Student: The target is the DNA mismatch repair protein MutS from Bacteroidota, possibly just one domain: MSKLILDLHPIYNQTKNIDKSLTEIIDDAISKKIKLVEIIPGKGSGQLKKKVIRFLQQPSIKSKYHRIEKDSDNFGKLYVHFKF

The starting design is a 94-residue minibinder: MRRLRIRVHALYLRVYYPFAFISDFLNNREDAAEERFEERGSERDRRLIRIIRRLYRIVNRILNAIDRPFFPILDILERLEEEEERRNGGGGQQ

Co-folded model of the target and the binder:
Amino acid sequence: MSKLILDLHPIYNQTKNIDKSLTEIIDDAISKKIKLVEIIPGKGSGQLKKKVIRFLQQPSIKSKYHRIEKDSDNFGKLYVHFKF
Amino acid sequence: MRRLRIRVHALYLRVYYPFAFISDFLNNREDAAEERFEERGSERDRRLIRIIRRLYRIVNRILNAIDRPFFPILDILERLEEEEERRNGGGGQQ
């Protein structure tokens, strides 16, 4: 597997479940040594994207990955890059 | 080996951080432009968004290009440093 994909569209209004899913996908990527996680916050005004970025910027989570990148063609999508 | 790894990492940071700063600046400007466009719907804001996104794409291609050669080199130097430490004094009888 070259990347993991997390689609948050089905749970966009469930903050606790979003945080859990983000933690799980990041830990899964580390466990499997997958260098790229794609996060799809879903459709909307971008508020969920901002919540996801805020979560990822917490020190305990930020230490687990290298960099966040917005997709060049779809700024609603996020890539989380890992270094192993 | 430790001194070499530190020097290479410092060089990486000197190259990486200017572009990382620009990427963050463009991201913040893009977010602000999107917010204004949602409020006003102006064509000026739409054009600004497109320009910022193009610049952001270029800068992030540069960041990826910087990472590509440096990370394998730093990884190799780290492994050699760990191996040296095991031989010179870190290794117990285990």

Where do they meet?

Tutor: The binder's first two helices lie against the target's strand from His66 to Lys70 and nearby residues, including Phe75 and Lys83. Every structure and binding outcome here is a prediction from a computed interface, not a measurement. Each step changes the binder and is compared with the reference, the best design so far.

Student: What happens with glutamate in place of Tyr16, methionine in place of Arg53 and lysine in place of Asn60?

Tutor: Tyr16 rests on target His66 and Arg53 on target Phe75, while Asn60 hydrogen-bonds to target Arg67 and touches Glu69. The trio ranks worse, with no reliable binding arrangement. Lysine might repel target Arg67, but the blame cannot be divided.

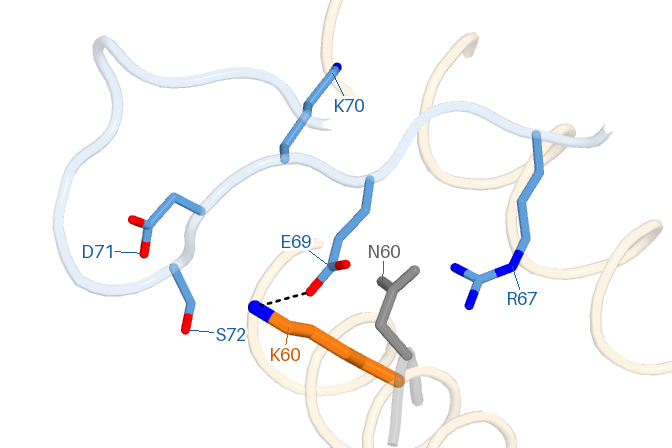
Lysine in place of Asn60 near target Arg67, Glu69 and Lys70, with the old side chain gray, the new one orange and target residues blue. Each close-up shows one of several predicted models, with close polar atoms joined by dashes; a bond that most other predictions lack is treated as absent in the text.

Student: And valine in place of Arg57, glycine in place of Asn60 and tyrosine in place of Phe71?

Tutor: Besides Asn60's bond, this involves Arg57's contact with target Ser72 and Phe71's with target His66 and Lys83. It underperforms in silico, and its placement is uncertain. Glycine removes a bonding side chain and tends to loosen helices, though any of the three could be responsible.

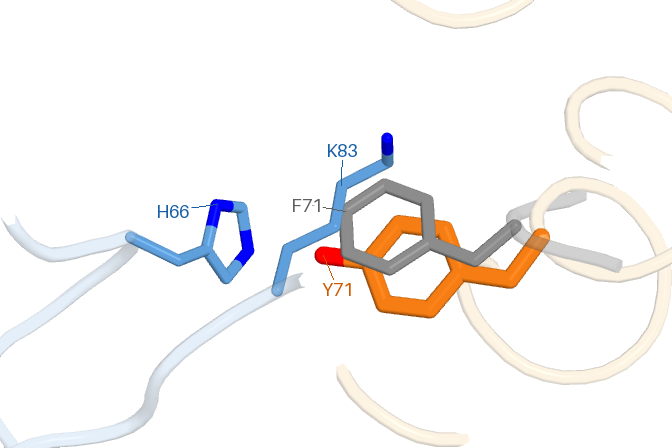
Tyrosine in place of Phe71, overlaid on the earlier pose beside target His66 and Lys83.

Student: What about just phenylalanine in place of Tyr16?

Tutor: Tyr16, in the first helix, lies against target His66. The variant ranks worse and has no dependable pose. Only a hydroxyl is removed, and the contacts don't explain why that matters.

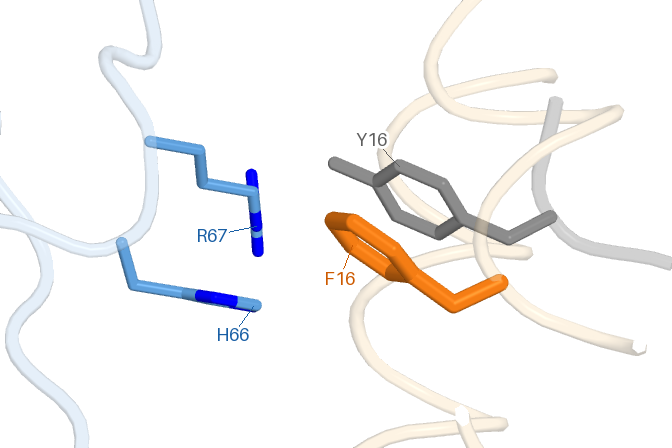
Phenylalanine in place of Tyr16, beside target His66 and Arg67.

Student: Tyrosine in place of Asn60?

Tutor: Asn60 reaches from the second helix to target Arg67 and Glu69. This design falls below the reference, without a convincing fit. A compact amide that both donates and accepts hydrogen bonds probably suits those oppositely charged residues better than a bulky ring.

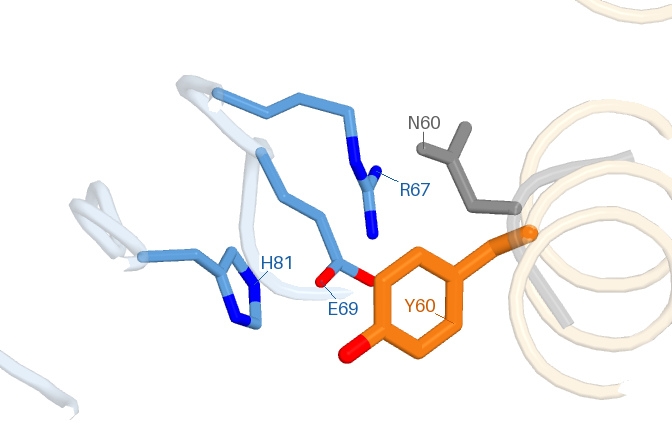
Tyrosine in place of Asn60, overlaid on the earlier pose near target Arg67, Glu69 and His81.

Student: How does glutamate in place of Asp67 fare?

Tutor: The binder's Asp67 touches and hydrogen-bonds to target His66. Glutamate ranks worse, leaving the complex poorly defined. The charge is the same, so the extra length may misplace the carboxylate.

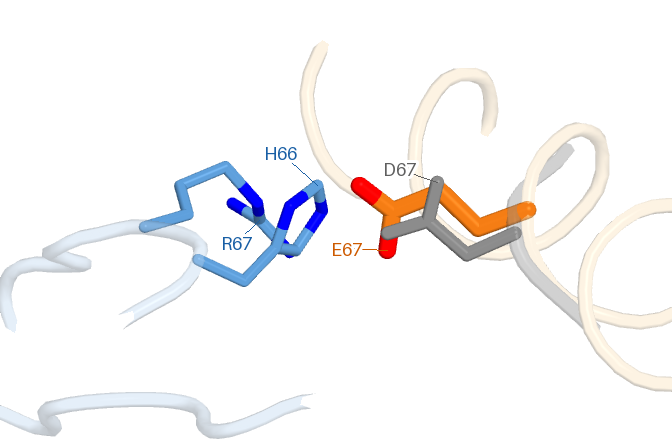
Glutamate in place of Asp67, near target His66 and Arg67.

Student: And serine in place of Tyr56?

Tutor: Tyr56 hydrogen-bonds to the backbone of target Lys70 and lies against that residue and Phe75. Serine underperforms, and no trustworthy pose emerges. It keeps a hydroxyl but presumably lacks the reach and the ring's broad surface.

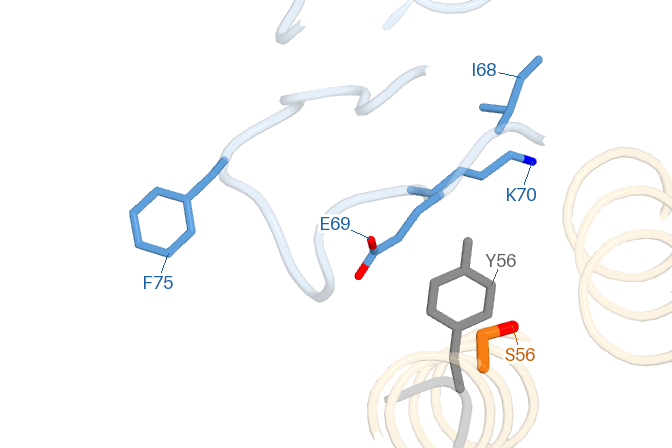
Serine in place of Tyr56, near target Ile68, Glu69, Lys70 and Phe75.

Student: What about serine in place of Arg57?

Tutor: Arg57, in the second helix, leans on target Ser72. This design ranks better and becomes the reference. Ser57 hydrogen-bonds to target Ser72, although binder Glu30 loses its salt bridge to target Lys70. A small polar group may fit here better, and shedding positive charge may help against a lysine-rich surface.

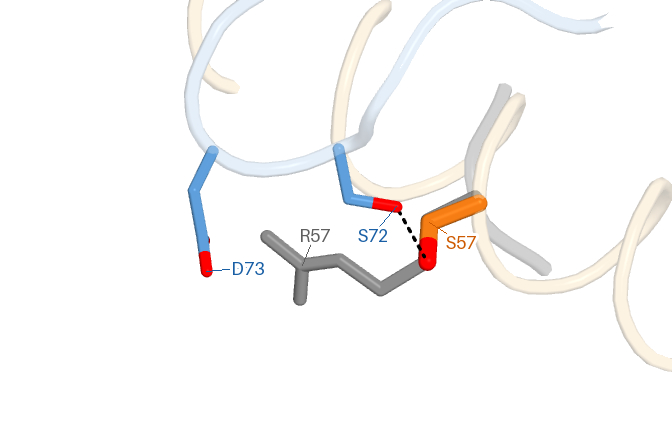
Serine in place of Arg57, beside target Ser72 and Asp73.

Student: With Ser57 kept, what about phenylalanine in place of Tyr16, leucine in place of Asp31 and isoleucine in place of Pro69?

Tutor: Tyr16 now touches target His66 and Arg67, Asp31 forms a salt bridge with target Lys70, and Pro69 has no lasting contact. The combination ranks far worse, with no credible pose. Losing the salt bridge could contribute, but this step doesn't separate the changes.

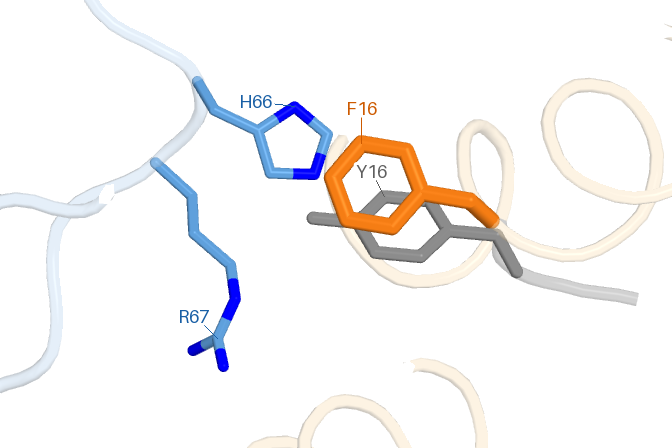
Phenylalanine in place of Tyr16, with target His66 and Arg67.

Student: Isoleucine in place of Asn27?

Tutor: Asn27, in the first helix, hydrogen-bonds to target Lys70. The variant underperforms by a wide margin and cannot be placed reliably. Isoleucine offers the lysine's charged tip no bonding partner, which is the likely cost.

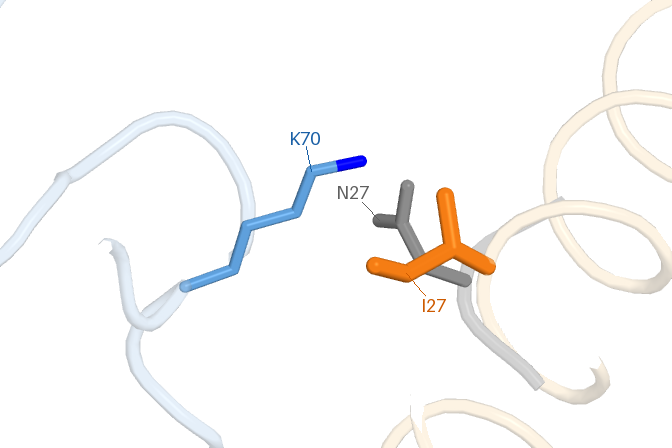
Isoleucine in place of Asn27, overlaid on the earlier pose beside target Lys70.

Student: What does phenylalanine in place of Tyr16 do alone on this reference?

Tutor: The tyrosine sits against target His66 and Arg67. Its replacement ranks far worse, again without a settled pose or an explanation in the contacts.

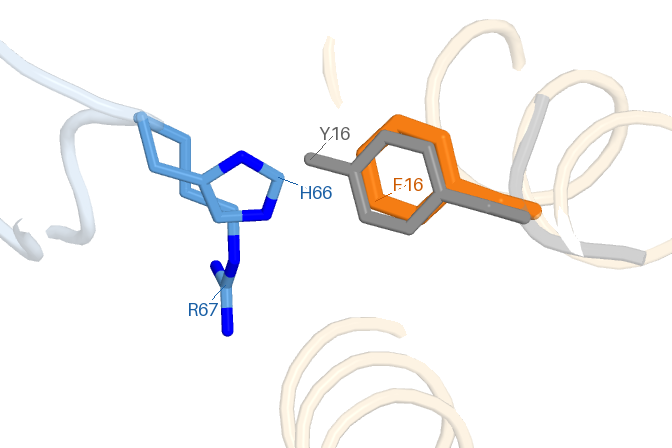
Phenylalanine in place of Tyr16, next to target His66 and Arg67.

Student: And leucine in place of Asp31 alone?

Tutor: Asp31 pairs with the charge of target Lys70. This ranks far below the reference, and the arrangement becomes uncertain. In this setting, leucine apparently cannot make up for the lost salt bridge.

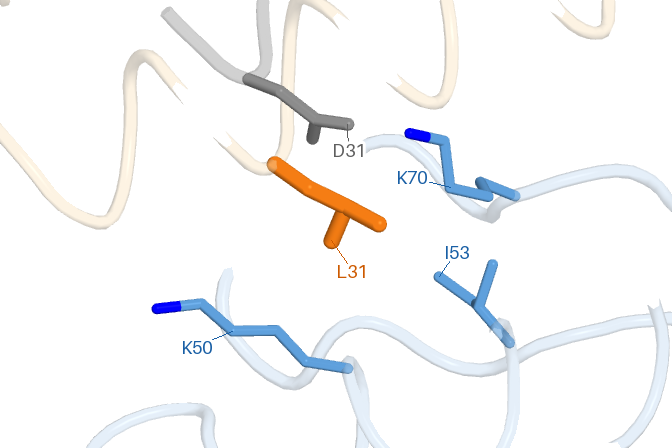
Leucine in place of Asp31, near target Lys50, Ile53 and Lys70.

Student: Suppose we combine phenylalanine in place of Tyr16, asparagine in place of Ala20 and leucine in place of Asp31?

Tutor: Tyr16 touches target His66 and Arg67, Asp31 pairs with target Lys70, and Ala20 has no consistent partner. Together the changes outperform the reference in silico, and all three carry forward.

The pose shifts. Phe16 keeps the tyrosine's partners, Asn20 only grazes them, and Leu31 settles against target Lys50 and Ile53. Binder Tyr12 gains contact with target His66, binder Asp24 forms a salt bridge with target Lys62, and binder Asn27 rests on target Lys70. Binder Glu30, Arg53 and Tyr56 all leave target Phe75.

Student: So is Asn20 responsible?

Tutor: It is never tested alone, so the credit belongs to the combination. The shift plausibly gives leucine a nonpolar surface to cover. Changes that hurt separately can be part of a gain in another setting.

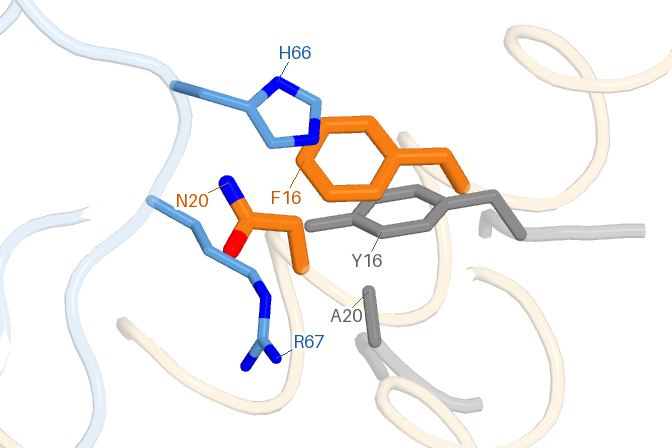
Phenylalanine in place of Tyr16 and asparagine in place of Ala20, beside target His66 and Arg67.

Student: What about isoleucine in place of Phe16, aspartate in place of Asn60 and methionine in place of Leu74?

Tutor: Phe16 covers target His66 and Arg67, Asn60 now hydrogen-bonds to both target Arg67 and Glu69, and Leu74 just brushes target Lys83. The set ranks far worse, with no clear pose. Aspartate could repel target Glu69 and isoleucine lacks a flat ring, but neither effect is isolated.

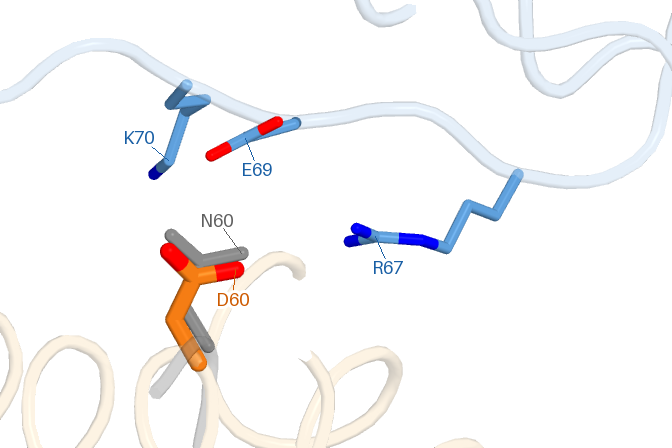
Aspartate in place of Asn60, overlaid on the earlier pose near target Arg67, Glu69 and Lys70.

Student: Phenylalanine in place of Tyr12?

Tutor: Tyr12, in the first helix, touches target His66 and hydrogen-bonds to it. The change ranks better and joins the reference. Phe12 keeps the ring contact, while binder Asp67 gains a hydrogen bond to that histidine, so removing the hydroxyl may free it for another partner.

Elsewhere, binder Glu34 trades contact with target Lys50 for a salt bridge with Lys49, which also comes near the like charge of binder Arg53. Binder Asn64 loses a hydrogen bond to target Glu69.

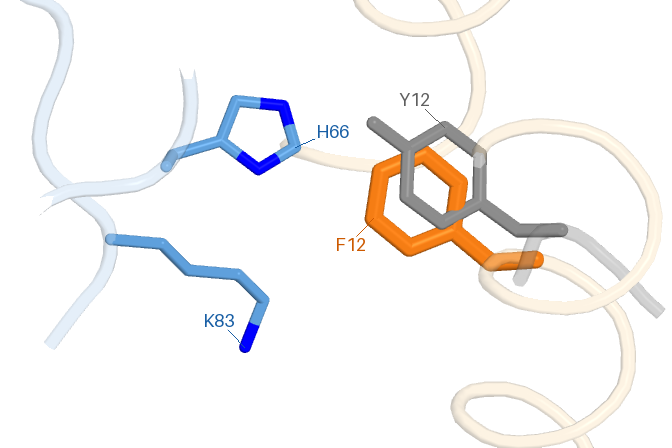
Phenylalanine in place of Tyr12, near target His66 and Lys83.

Student: And aspartate in place of Asn64?

Tutor: Asn64, in the second helix, hydrogen-bonds to target Arg67. Aspartate underperforms in silico and only skims that arginine. Despite the opposite charges, no salt bridge appears, perhaps because nearby target Glu69 discourages another acid.

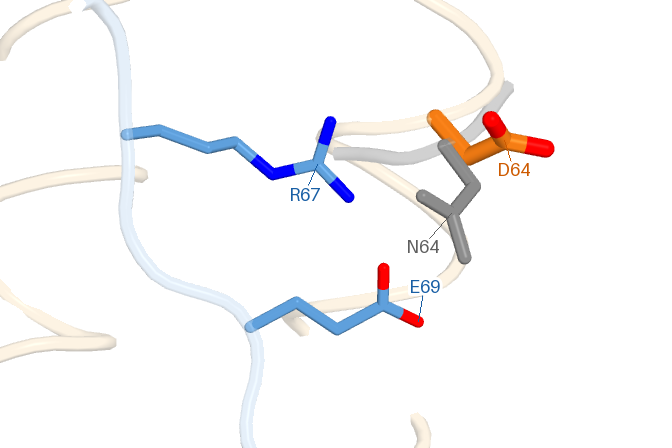
Aspartate in place of Asn64, near target Arg67 and Glu69.

Student: Threonine in place of Glu30?

Tutor: In this reference, Glu30 forms salt bridges with target Lys49 and Lys70. The variant ranks far worse. Thr30 hardly reaches target Lys70, binder Asn27 stops resting on that lysine, and binder Arg53 is no longer close to target Lys49. Threonine is short and neutral, so the lost charge pairing probably outweighs any relief from repulsion.

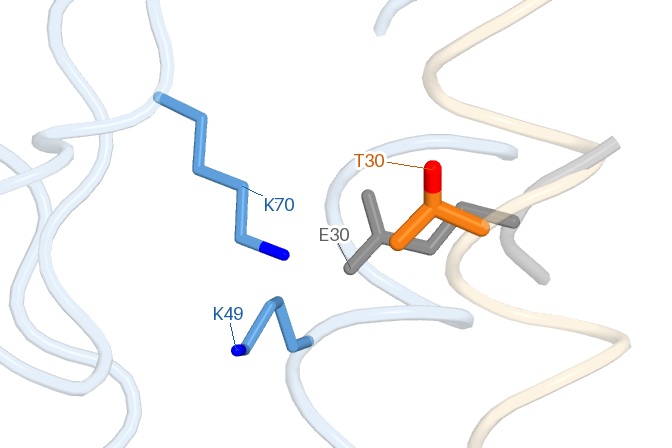
Threonine in place of Glu30, near target Lys49 and Lys70.

Student: How about leucine in place of Phe71?

Tutor: Phe71, in the second helix, lies against target His66 and Lys83. Leucine outperforms it and is kept. Leu71 holds the contact with target Lys83 but leaves His66, against which binder Asp67 now packs. Binder Asn64 regains its bond to target Glu69, binder Glu34 returns from target Lys49 to Lys50, and binder Arg53 is clear of target Lys49. The smaller side chain may let the helix sit more comfortably.

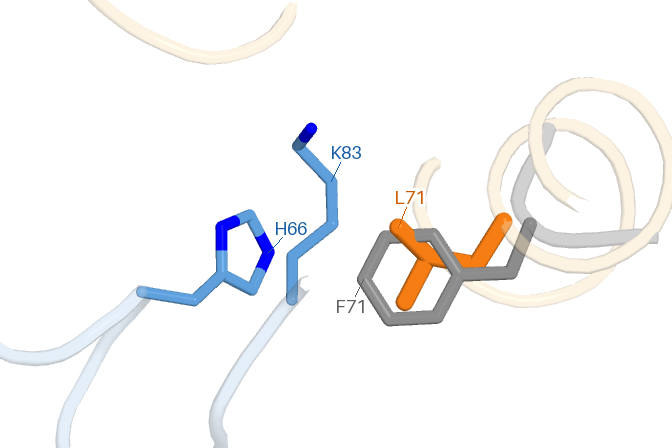
Leucine in place of Phe71, near target His66 and Lys83.

Student: And alanine in place of Arg7?

Tutor: Arg7, early in the first helix, has no steady partner on the target. The variant ranks about level with the reference, so arginine stays. Alanine makes no regular contact either, suggesting this position matters little to the interface.

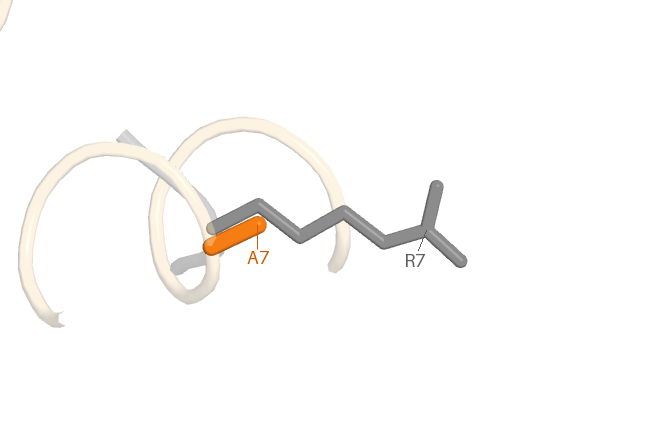
Alanine in place of Arg7, with no target residue close enough to draw.

Student: Which design is best overall?

Tutor: The one carrying Phe12, Phe16, Asn20, Leu31, Ser57 and Leu71. It ranks far better than the start and has a confidently predicted interface.

Its sequence is: MRRLRIRVHALFLRVFYPFNFISDFLNNRELAAEERFEERGSERDRRLIRIIRRLYSIVNRILNAIDRPFLPILDILERLEEEEERRNGGGGQQ

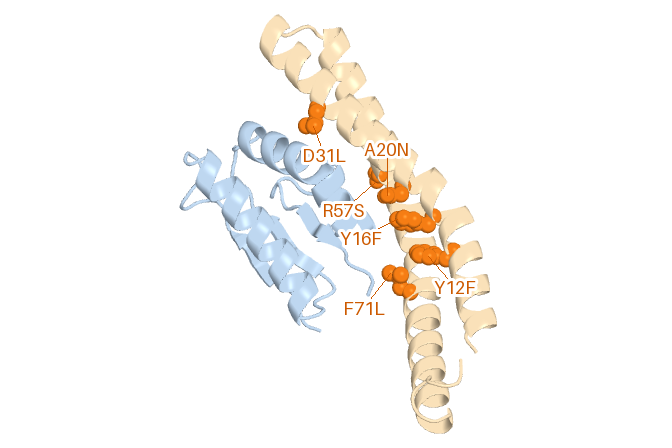
The final complex, with the target pale blue, the binder pale orange and side chains that differ from the start as orange spheres.

Student: So what does this target want from a binder?

Tutor: The predictions favor acidic and neutral polar groups facing a largely positive surface, with a few nonpolar contacts.

Along the target's strand, they favor aromatic rings at binder positions 12 and 16 against His66, and the short acid Asp67 bonding to His66 and pairing with Arg67. Binder Asn60 and Asn64 offer neutral amides to target Arg67 and Glu69. Target Lys70 takes a hydrogen bond from binder Asn27, a salt bridge from Glu30, and the ring and backbone bond of Tyr56. Leucine suits binder position 71 beside target Lys83, and position 31 against target Lys50 and Ile53, though the latter helps only together with Phe16 and Asn20. Serine is preferred to arginine at 57, even though its bond is not among the final contacts.

Around the edge, binder Asp24, Glu35, Glu38 and Asp75 pair with target Lys62, Arg54, Lys50 and Lys35 respectively, and binder His9 bonds to target Lys83, but these positions are untested.

The predictions argue against a bulky ring at binder position 60, an acid at 64, a longer acid at 67, a nonpolar residue at 27, and short neutral side chains at 30 or 56. Changes at 16 and 31 need to be judged together with their neighbors, because their predicted value depends on the rest of the design.